Researcher: What surface does this nanobody cover on its target, a bacterial Fe-S oxidoreductase?

Modeller: A patch of helices and loops, rich in aromatic and aliphatic side chains, with some polar and positively charged ones among them. Nothing here is measured: the structures and all effects on binding are a model's predictions.

Researcher: The target sequence is: MKNNIFNGQISGRKEIHTKDKIRFDCHPEVACFTRCCKDADMYLYPYDIIRMKKGLGISSDRFLEQYSIQAIRDNPYFPSLMLKMSDDQEKSCPFLSPEGCTIYKDRPFSCRSYPLERAVARSGDENGRKVLYFIMRHSYCLGHKESREWTVTEWIEDQEMELYNEMNDLWVDIDSTFRVNPWGSQGIDSPALKMAFMACFNIDMFKKFIFESSFLSRFDLPGERIEKLKRSDVELMKFGFDWTKFFLTGSGPLVLTRPETDPS

The starting nanobody is: EVQLVESGGGLVQPGGSLTLSCAASGFTVSNYIMAWYRQAPGKKRELVAGIMILGGKFYMDSVKGRFTISRDNAKNSVYLQMNSLRAEDTAVYYCATDTDGFLFGPDVWGQGTLVTVSS

Modelled complex:
Amino acid sequence: MKNNIFNGQISGRKEIHTKDKIRFDCHPEVACFTRCCKDADMYLYPYDIIRMKKGLGISSDRFLEQYSIQAIRDNPYFPSLMLKMSDDQEKSCPFLSPEGCTIYKDRPFSCRSYPLERAVARSGDENGRKVLYFIMRHSYCLGHKESREWTVTEWIEDQEMELYNEMNDLWVDIDSTFRVNPWGSQGIDSPALKMAFMACFNIDMFKKFIFESSFLSRFDLPGERIEKLKRSDVELMKFGFDWTKFFLTGSGPLVLTRPETDPS
Amino acid sequence: EVQLVESGGGLVQPGGSLTLSCAASGFTVSNYIMAWYRQAPGKKRELVAGIMILGGKFYMDSVKGRFTISRDNAKNSVYLQMNSLRAEDTAVYYCATDTDGFLFGPDVWGQGTLVTVSS
Repeated sequence: MKNNIFNGQISGRKEIHTKDKIRFDCHPEVACFTRCCKDADMYLYPYDIIRMKKGLGISSDRFLEQYSIQAIRDNPYFPSLMLKMSDDQEKSCPFLSPEGCTIYKDRPFSCRSYPLERAVARSGDENGRKVLYFIMRHSYCLGHKESREWTVTEWIEDQEMELYNEMNDLWVDIDSTFRVNPWGSQGIDSPALKMAFMACFNIDMFKKFIFESSFLSRFDLPGERIEKLKRSDVELMKFGFDWTKFFLTGSGPLVLTRPETDPS
Repeated sequence: EVQLVESGGGLVQPGGSLTLSCAASGFTVSNYIMAWYRQAPGKKRELVAGIMILGGKFYMDSVKGRFTISRDNAKNSVYLQMNSLRAEDTAVYYCATDTDGFLFGPDVWGQGTLVTVSS
């Protein structure tokens, strides 16, 4: 009996490795240019919100209201955040212009990574993460016919994907905790779900929550970390992930303060 | 209307054991972070132990290894098993939660149950 792993195939797709070549290029002279910006299901990761809101110069709550919709998709117990497409016939991305994407430097991960698909498999071992790579091919995409070649490593570097990969891997760990349905019968009405969404996605509102209340005094945090939360959206989001893991599981790096260190 | 009712307090000698119970009505305990607090005479109310939504537990340092928090979802109840009791554990013990499910200022409290540890 032959194993698909023996042939280098998992889920019917051929895995590629960091030294393997990707043949791809996309530029205004490719006949399909901007086709992928129409009628797309565009998932947004938490880190995508940091990049897109900064590029647009707006708060996370304004970004979520104006440019996103929520739907139950891949995770049955936590809403997927999706980019809101325009109401025109073609369902165009709101950032599409005749010259291409108006937020190109701050593209969400899906747009940035294509055609490289990255999957993280959890092995049964304690340190176990295995990163798998595949090539995604949209039937309409003519970028695959261009002559430019990249190694997987060169593509990741050129598309500046390192921080996206880091933050998305941290997010996957948090999202996995939702799959056991911590909300019970309350579902989307759960205060815990609402807190998780704020801490992971609506980071400007989460920032207000933690700094305008006694929240931070309840944790044994170095003053240096508290200052970083003020100045860095990435550090704030990592803290939001730590908080979500803590209030769901009690696990992770957050430790409650001792009563003697909080006299008021 | 939500309500918490503690029971199981009493007089016990040093080194003894007690089990406190907290019966909840008007909400499901497994959907919330549940906690035990205590208040000794003349002292501020302090967090003792908590149980997280997915069952993770935490304890203040002075009770680690002696106290165990647990939850029985079928009875909609939370318990505090207190072993190796000391005089400084004498306090009124309260079961608490906050309606947003977090430990930042519980707004739902029981009436408390007195634990006295003395010889």

Numbering runs sequentially along each chain, without an antibody scheme. What does Ile53Val, in the binder's CDR2, do?

Modeller: It ranks far lower than the start. Ile53 rests against the target's Pro182 and Leu248, and with valine the calculation finds no reliable pose. Valine is one carbon shorter and may fill that nonpolar spot poorly. The start remains the running best.

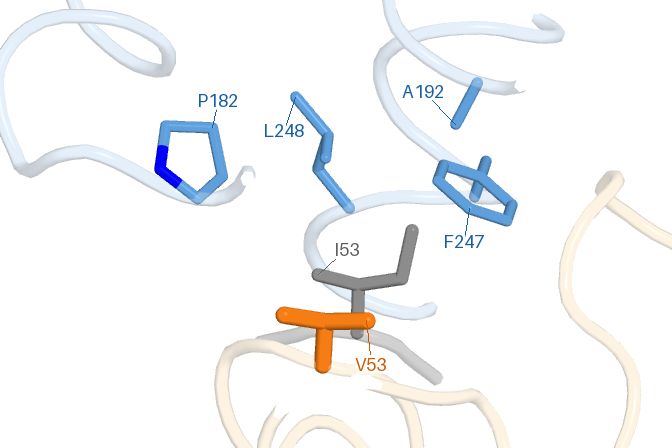
Ile53Val near the target's Pro182, Ala192, Phe247 and Leu248, with the old side chain gray, the new one orange and target residues blue. Here and below, any dashes link polar atoms that lie close in one sampled model; the description keeps to bonds found in a majority of the models.

Researcher: And Thr99Glu, in CDR3?

Modeller: It is predicted to be neutral and is not kept. Thr99 only grazes the target's Pro191, and glutamate finds no lasting partner. Elsewhere, the salt bridge to the target's Arg258 passes from the binder's Asp61 to its Glu46.

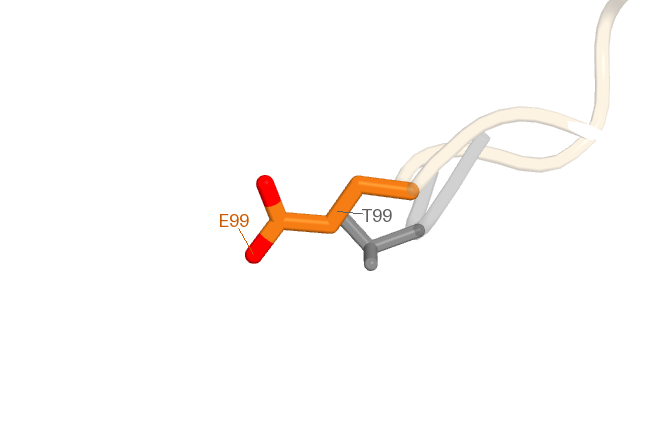
Thr99Glu, with no target residue near enough to be drawn.

Researcher: What about Met52Leu, in CDR2?

Modeller: That candidate comes out far behind in the prediction and is dropped. Met52 lies against the target's Phe246, Phe247, Thr249 and Gly250, whereas the leucine version cannot be placed with confidence. Both residues are hydrophobic, so shape probably matters: flexible, unbranched methionine may fit where forked leucine cannot.

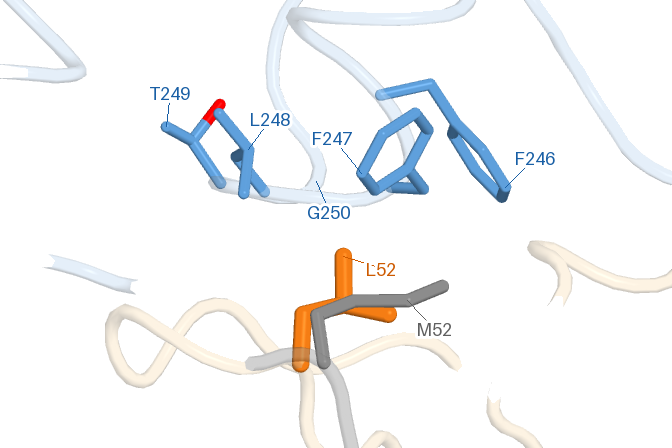
Met52Leu beside the target's stretch from Phe246 to Gly250.

Researcher: How does Phe58Ser, also in CDR2, fare?

Modeller: The calculation disfavors it, so the start stands. Phe58 leans on the target's Leu256, and with serine the pose becomes uncertain. A small polar side chain presumably gives up useful nonpolar surface.

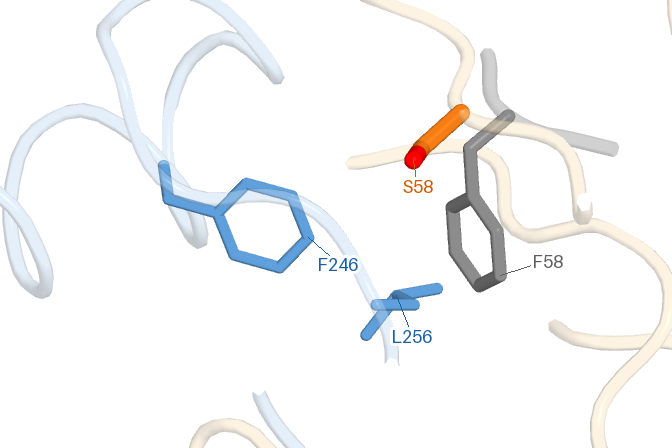
Phe58Ser with the target's Phe246 and Leu256.

Researcher: What happens with Ile53Leu/Leu103Ser, spanning CDR2 and CDR3?

Modeller: The pair ranks far higher and becomes the running best. Leu53 keeps the contact with the target's Leu248 but leaves Pro182. Where Leu103 only brushed the target's Arg218, Ser103 sits against Phe215. Its binder neighbors adjust too: Phe102 gains a backbone hydrogen bond to the target's Trp243, and Phe104 trades packing against Arg218 and Trp243 for Phe246. The smaller serine may let CDR3 settle differently, but neither change can be credited alone.

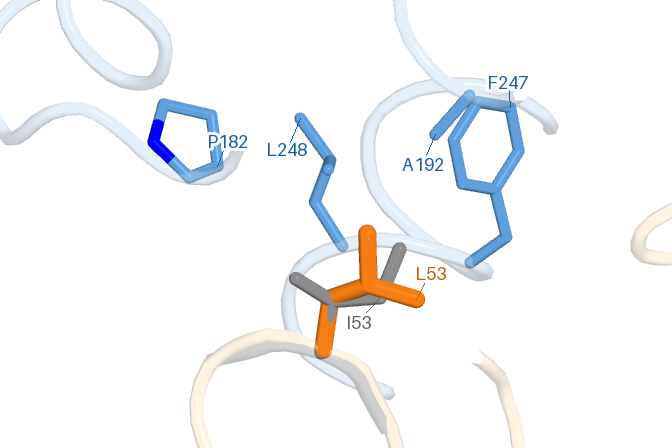
Ile53Leu among the target's Pro182, Ala192, Phe247 and Leu248.

Researcher: On that background, what does Asp100Asn in CDR3 do?

Modeller: It is predicted to be beneficial and is carried forward. Aspartate skims the target's Met195, and asparagine skims both Met195 and Phe209, while the binder's Asp61 loses its salt bridge. These contacts hardly explain the gain, though a neutral amide may be easier than a charge to hold near nonpolar residues.

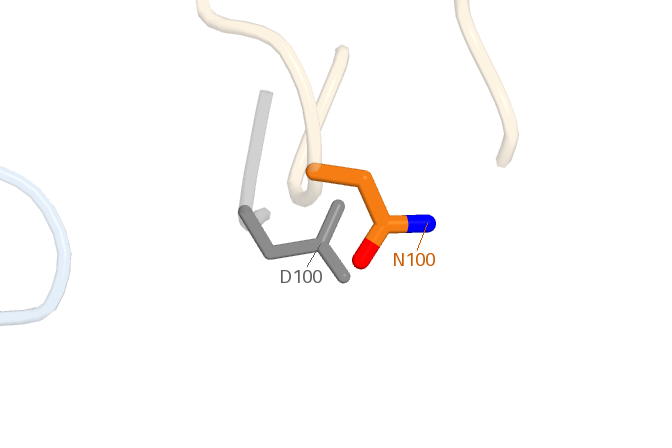
Asp100Asn, shown without target residues because none is close enough to be drawn.

Researcher: And Phe58Ile, back in CDR2?

Modeller: It comes out ahead in the prediction and joins the running best. Isoleucine touches the target's Leu256 more lightly than phenylalanine did, but the binder's Tyr32, Met52 and Phe102 gain packing against the target's Pro191, Phe247 and Trp243, respectively. Taken with the serine result, this suggests that the position needs nonpolar character, and that something smaller than a ring lets other residues seat better.

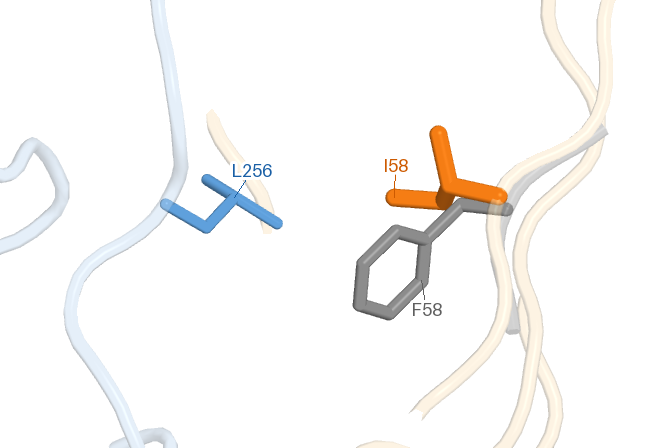
Phe58Ile next to the target's Leu256.

Researcher: What about Phe104Tyr, in CDR3?

Modeller: It ranks about level with the running best, so phenylalanine stays. Phe104 nestles against the target's Phe246 and Leu256, while tyrosine instead makes a backbone hydrogen bond to Arg218. The binder's Ile58 picks up contact with Phe246, so gains and losses may cancel.

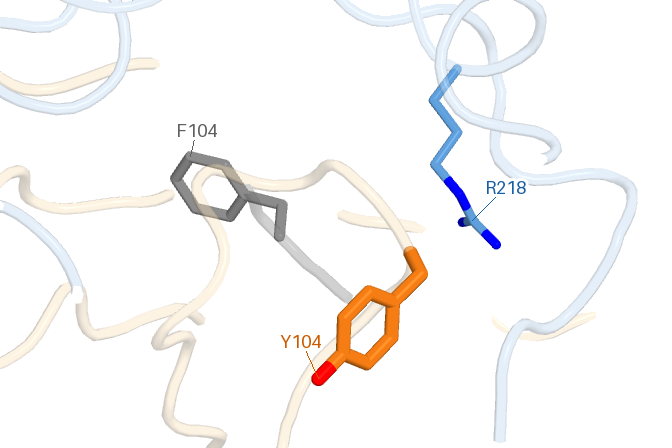
Phe104Tyr near the target's Arg218, with the old binder laid onto the new pose.

Researcher: How does the calculation treat Asn31Tyr, in CDR1?

Modeller: The change is predicted to be tolerated, without a gain, and is left out. Asn31 touches and hydrogen-bonds to the target's Gln186. Tyrosine spreads over Trp183, Gly184 and Gln186 and hydrogen-bonds to Ser185 instead. This target loop seems to accept either side chain, and broader contact does not by itself lift a candidate.

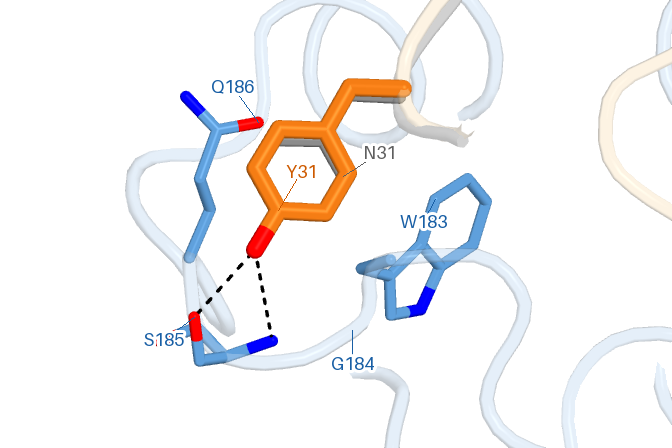
Asn31Tyr along the target's Trp183, Gly184, Ser185 and Gln186.

Researcher: What of Phe102Asn/Ser103Lys, both in CDR3?

Modeller: That candidate ranks lower and is set aside. Phe102 sits among the target's Pro191, Ala192, Met195, Trp243 and Phe247, while asparagine holds no stable contact. Ser103 lies against the target's Phe215 and Phe219, which lysine exchanges for a backbone hydrogen bond to Arg218. Vacating a hydrophobic pocket is a plausible cost, as is putting a positive charge near arginine, but the two effects cannot be separated.

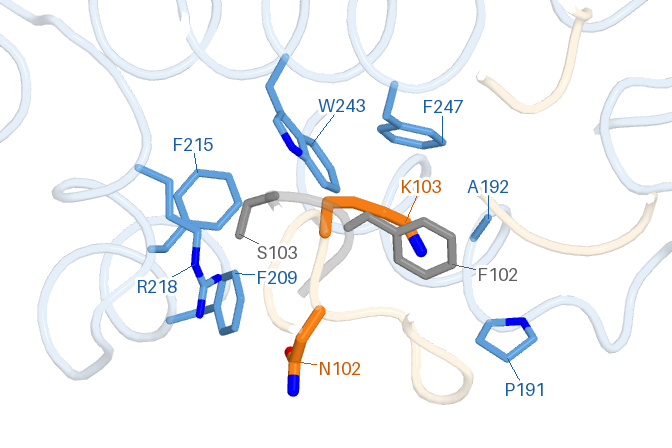
Phe102Asn/Ser103Lys with target residues including Pro191, Phe215, Arg218, Trp243 and Phe247.

Researcher: And Phe102Trp on its own?

Modeller: It is predicted to be severely damaging, so Phe102 remains. Tryptophan still meets the target's Met195 and Trp243 and reaches Phe215, but it loses Pro191, Ala192, Phe247 and the backbone hydrogen bond to Trp243. The double ring is probably too large to sit where phenylalanine does.

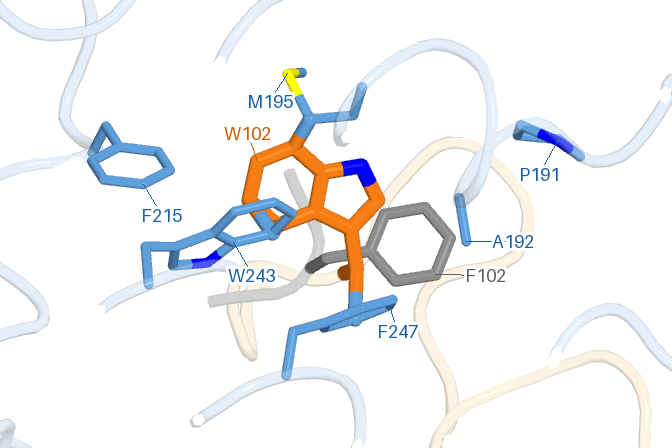
Phe102Trp amid the target's Pro191, Ala192, Met195, Phe215, Trp243 and Phe247.

Researcher: What does Ser103Tyr do, one residue along?

Modeller: It comes out behind in the prediction and is not adopted. Tyrosine retains serine's contact with the target's Phe215 but swaps Phe219 for Phe209. The pose shifts, and the binder's Tyr32 and Met52 lose the target's Pro191 and Phe246, respectively. A ring might seem suited to these phenylalanines, yet its bulk appears to displace the binder.

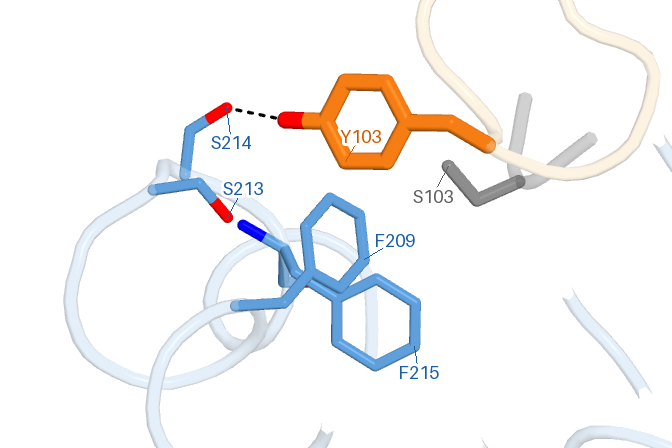
Ser103Tyr near the target's Phe209, Ser213, Ser214 and Phe215, with the old binder superposed on the new pose.

Researcher: How about Phe104Tyr/Pro106His, in the same loop?

Modeller: The calculation strongly disfavors it, and the running best holds. The binder moves, with residue 104 leaving the target's Phe246 and Leu256 for Phe209, and Leu53 losing its backbone hydrogen bond to the target's Phe247. Neither proline nor histidine at 106 has a persistent target contact. Since Phe104Tyr alone is neutral, the cost likely comes from Pro106His or from the combination. Proline restricts the backbone and may hold CDR3 in shape.

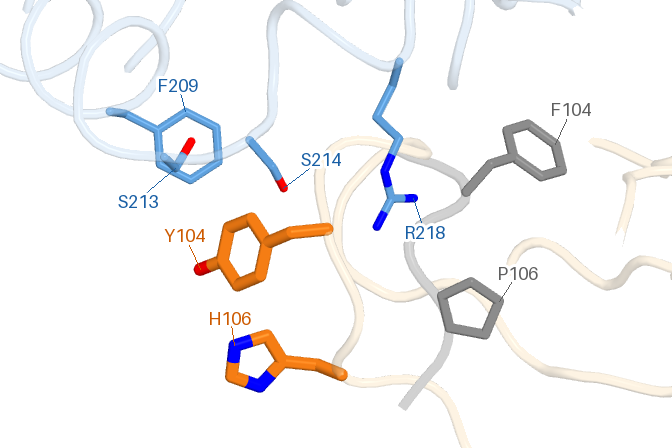
Phe104Tyr/Pro106His near the target's Phe209, Ser213, Ser214 and Arg218, with the old binder overlaid on the new pose.

Researcher: And Gly105Glu, also in CDR3?

Modeller: It ranks about the same, so glycine stays. Gly105 scarcely reaches the target's Arg218, whereas glutamate lies against it, forms a salt bridge with it and hydrogen-bonds to Ser214. Those interactions may only repay the cost of taking water away from the charged groups.

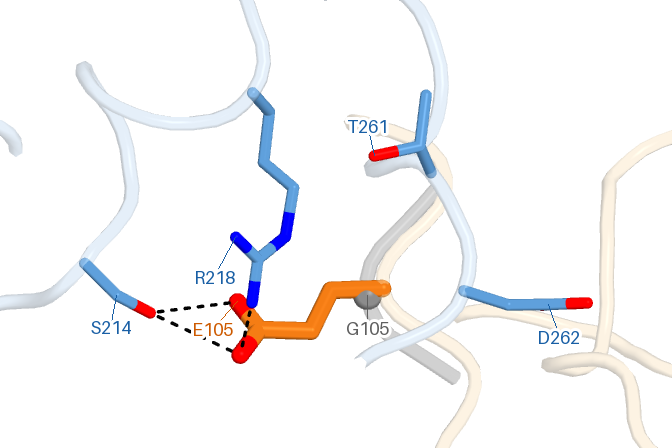
Gly105Glu with the target's Ser214, Arg218, Thr261 and Asp262.

Researcher: Which design is best overall?

Modeller: The one carrying Ile53Leu/Phe58Ile/Asp100Asn/Leu103Ser. It ranks far higher than the start, and its interface is predicted with confidence.

Its sequence is: EVQLVESGGGLVQPGGSLTLSCAASGFTVSNYIMAWYRQAPGKKRELVAGIMLLGGKIYMDSVKGRFTISRDNAKNSVYLQMNSLRAEDTAVYYCATDTNGFSFGPDVWGQGTLVTVSS

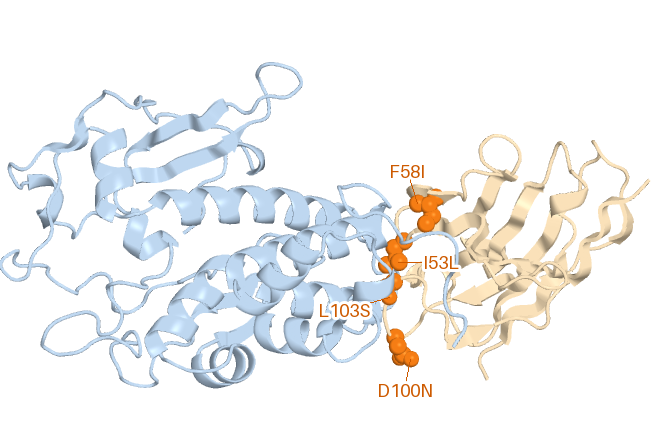
The whole final complex, with the target pale blue, the binder pale orange and side chains that differ from the start as orange spheres.

Researcher: So what does this target want from a binder?

Modeller: The predictions favor closely fitted hydrophobic side chains in CDR2 and CDR3. In CDR2, that means flexible Met52 across the target's Phe246, Phe247, Thr249 and Gly250, with Leu53 and Leu54 against Leu248 and their backbones hydrogen-bonded to the target's. At binder position 58, isoleucine is preferred to phenylalanine, and both to serine.

In CDR3, they favor Phe102 in the pocket by the target's Met195 and Trp243, uncharged asparagine at 100 and probably a small residue at 103, with phenylalanine or tyrosine accepted at 104. Around this core, the binder's Asn31, Tyr32, Ile33 and Asp61 meet the target's Gln186, Pro191, Phe247 and Arg258, respectively.

Extra polar contacts from binder positions 31 and 105 bring no predicted gain. The calculation argues against branching at 52, shortening 53 and enlarging 102 or 103, and, less directly, against making 102 polar or replacing Pro106.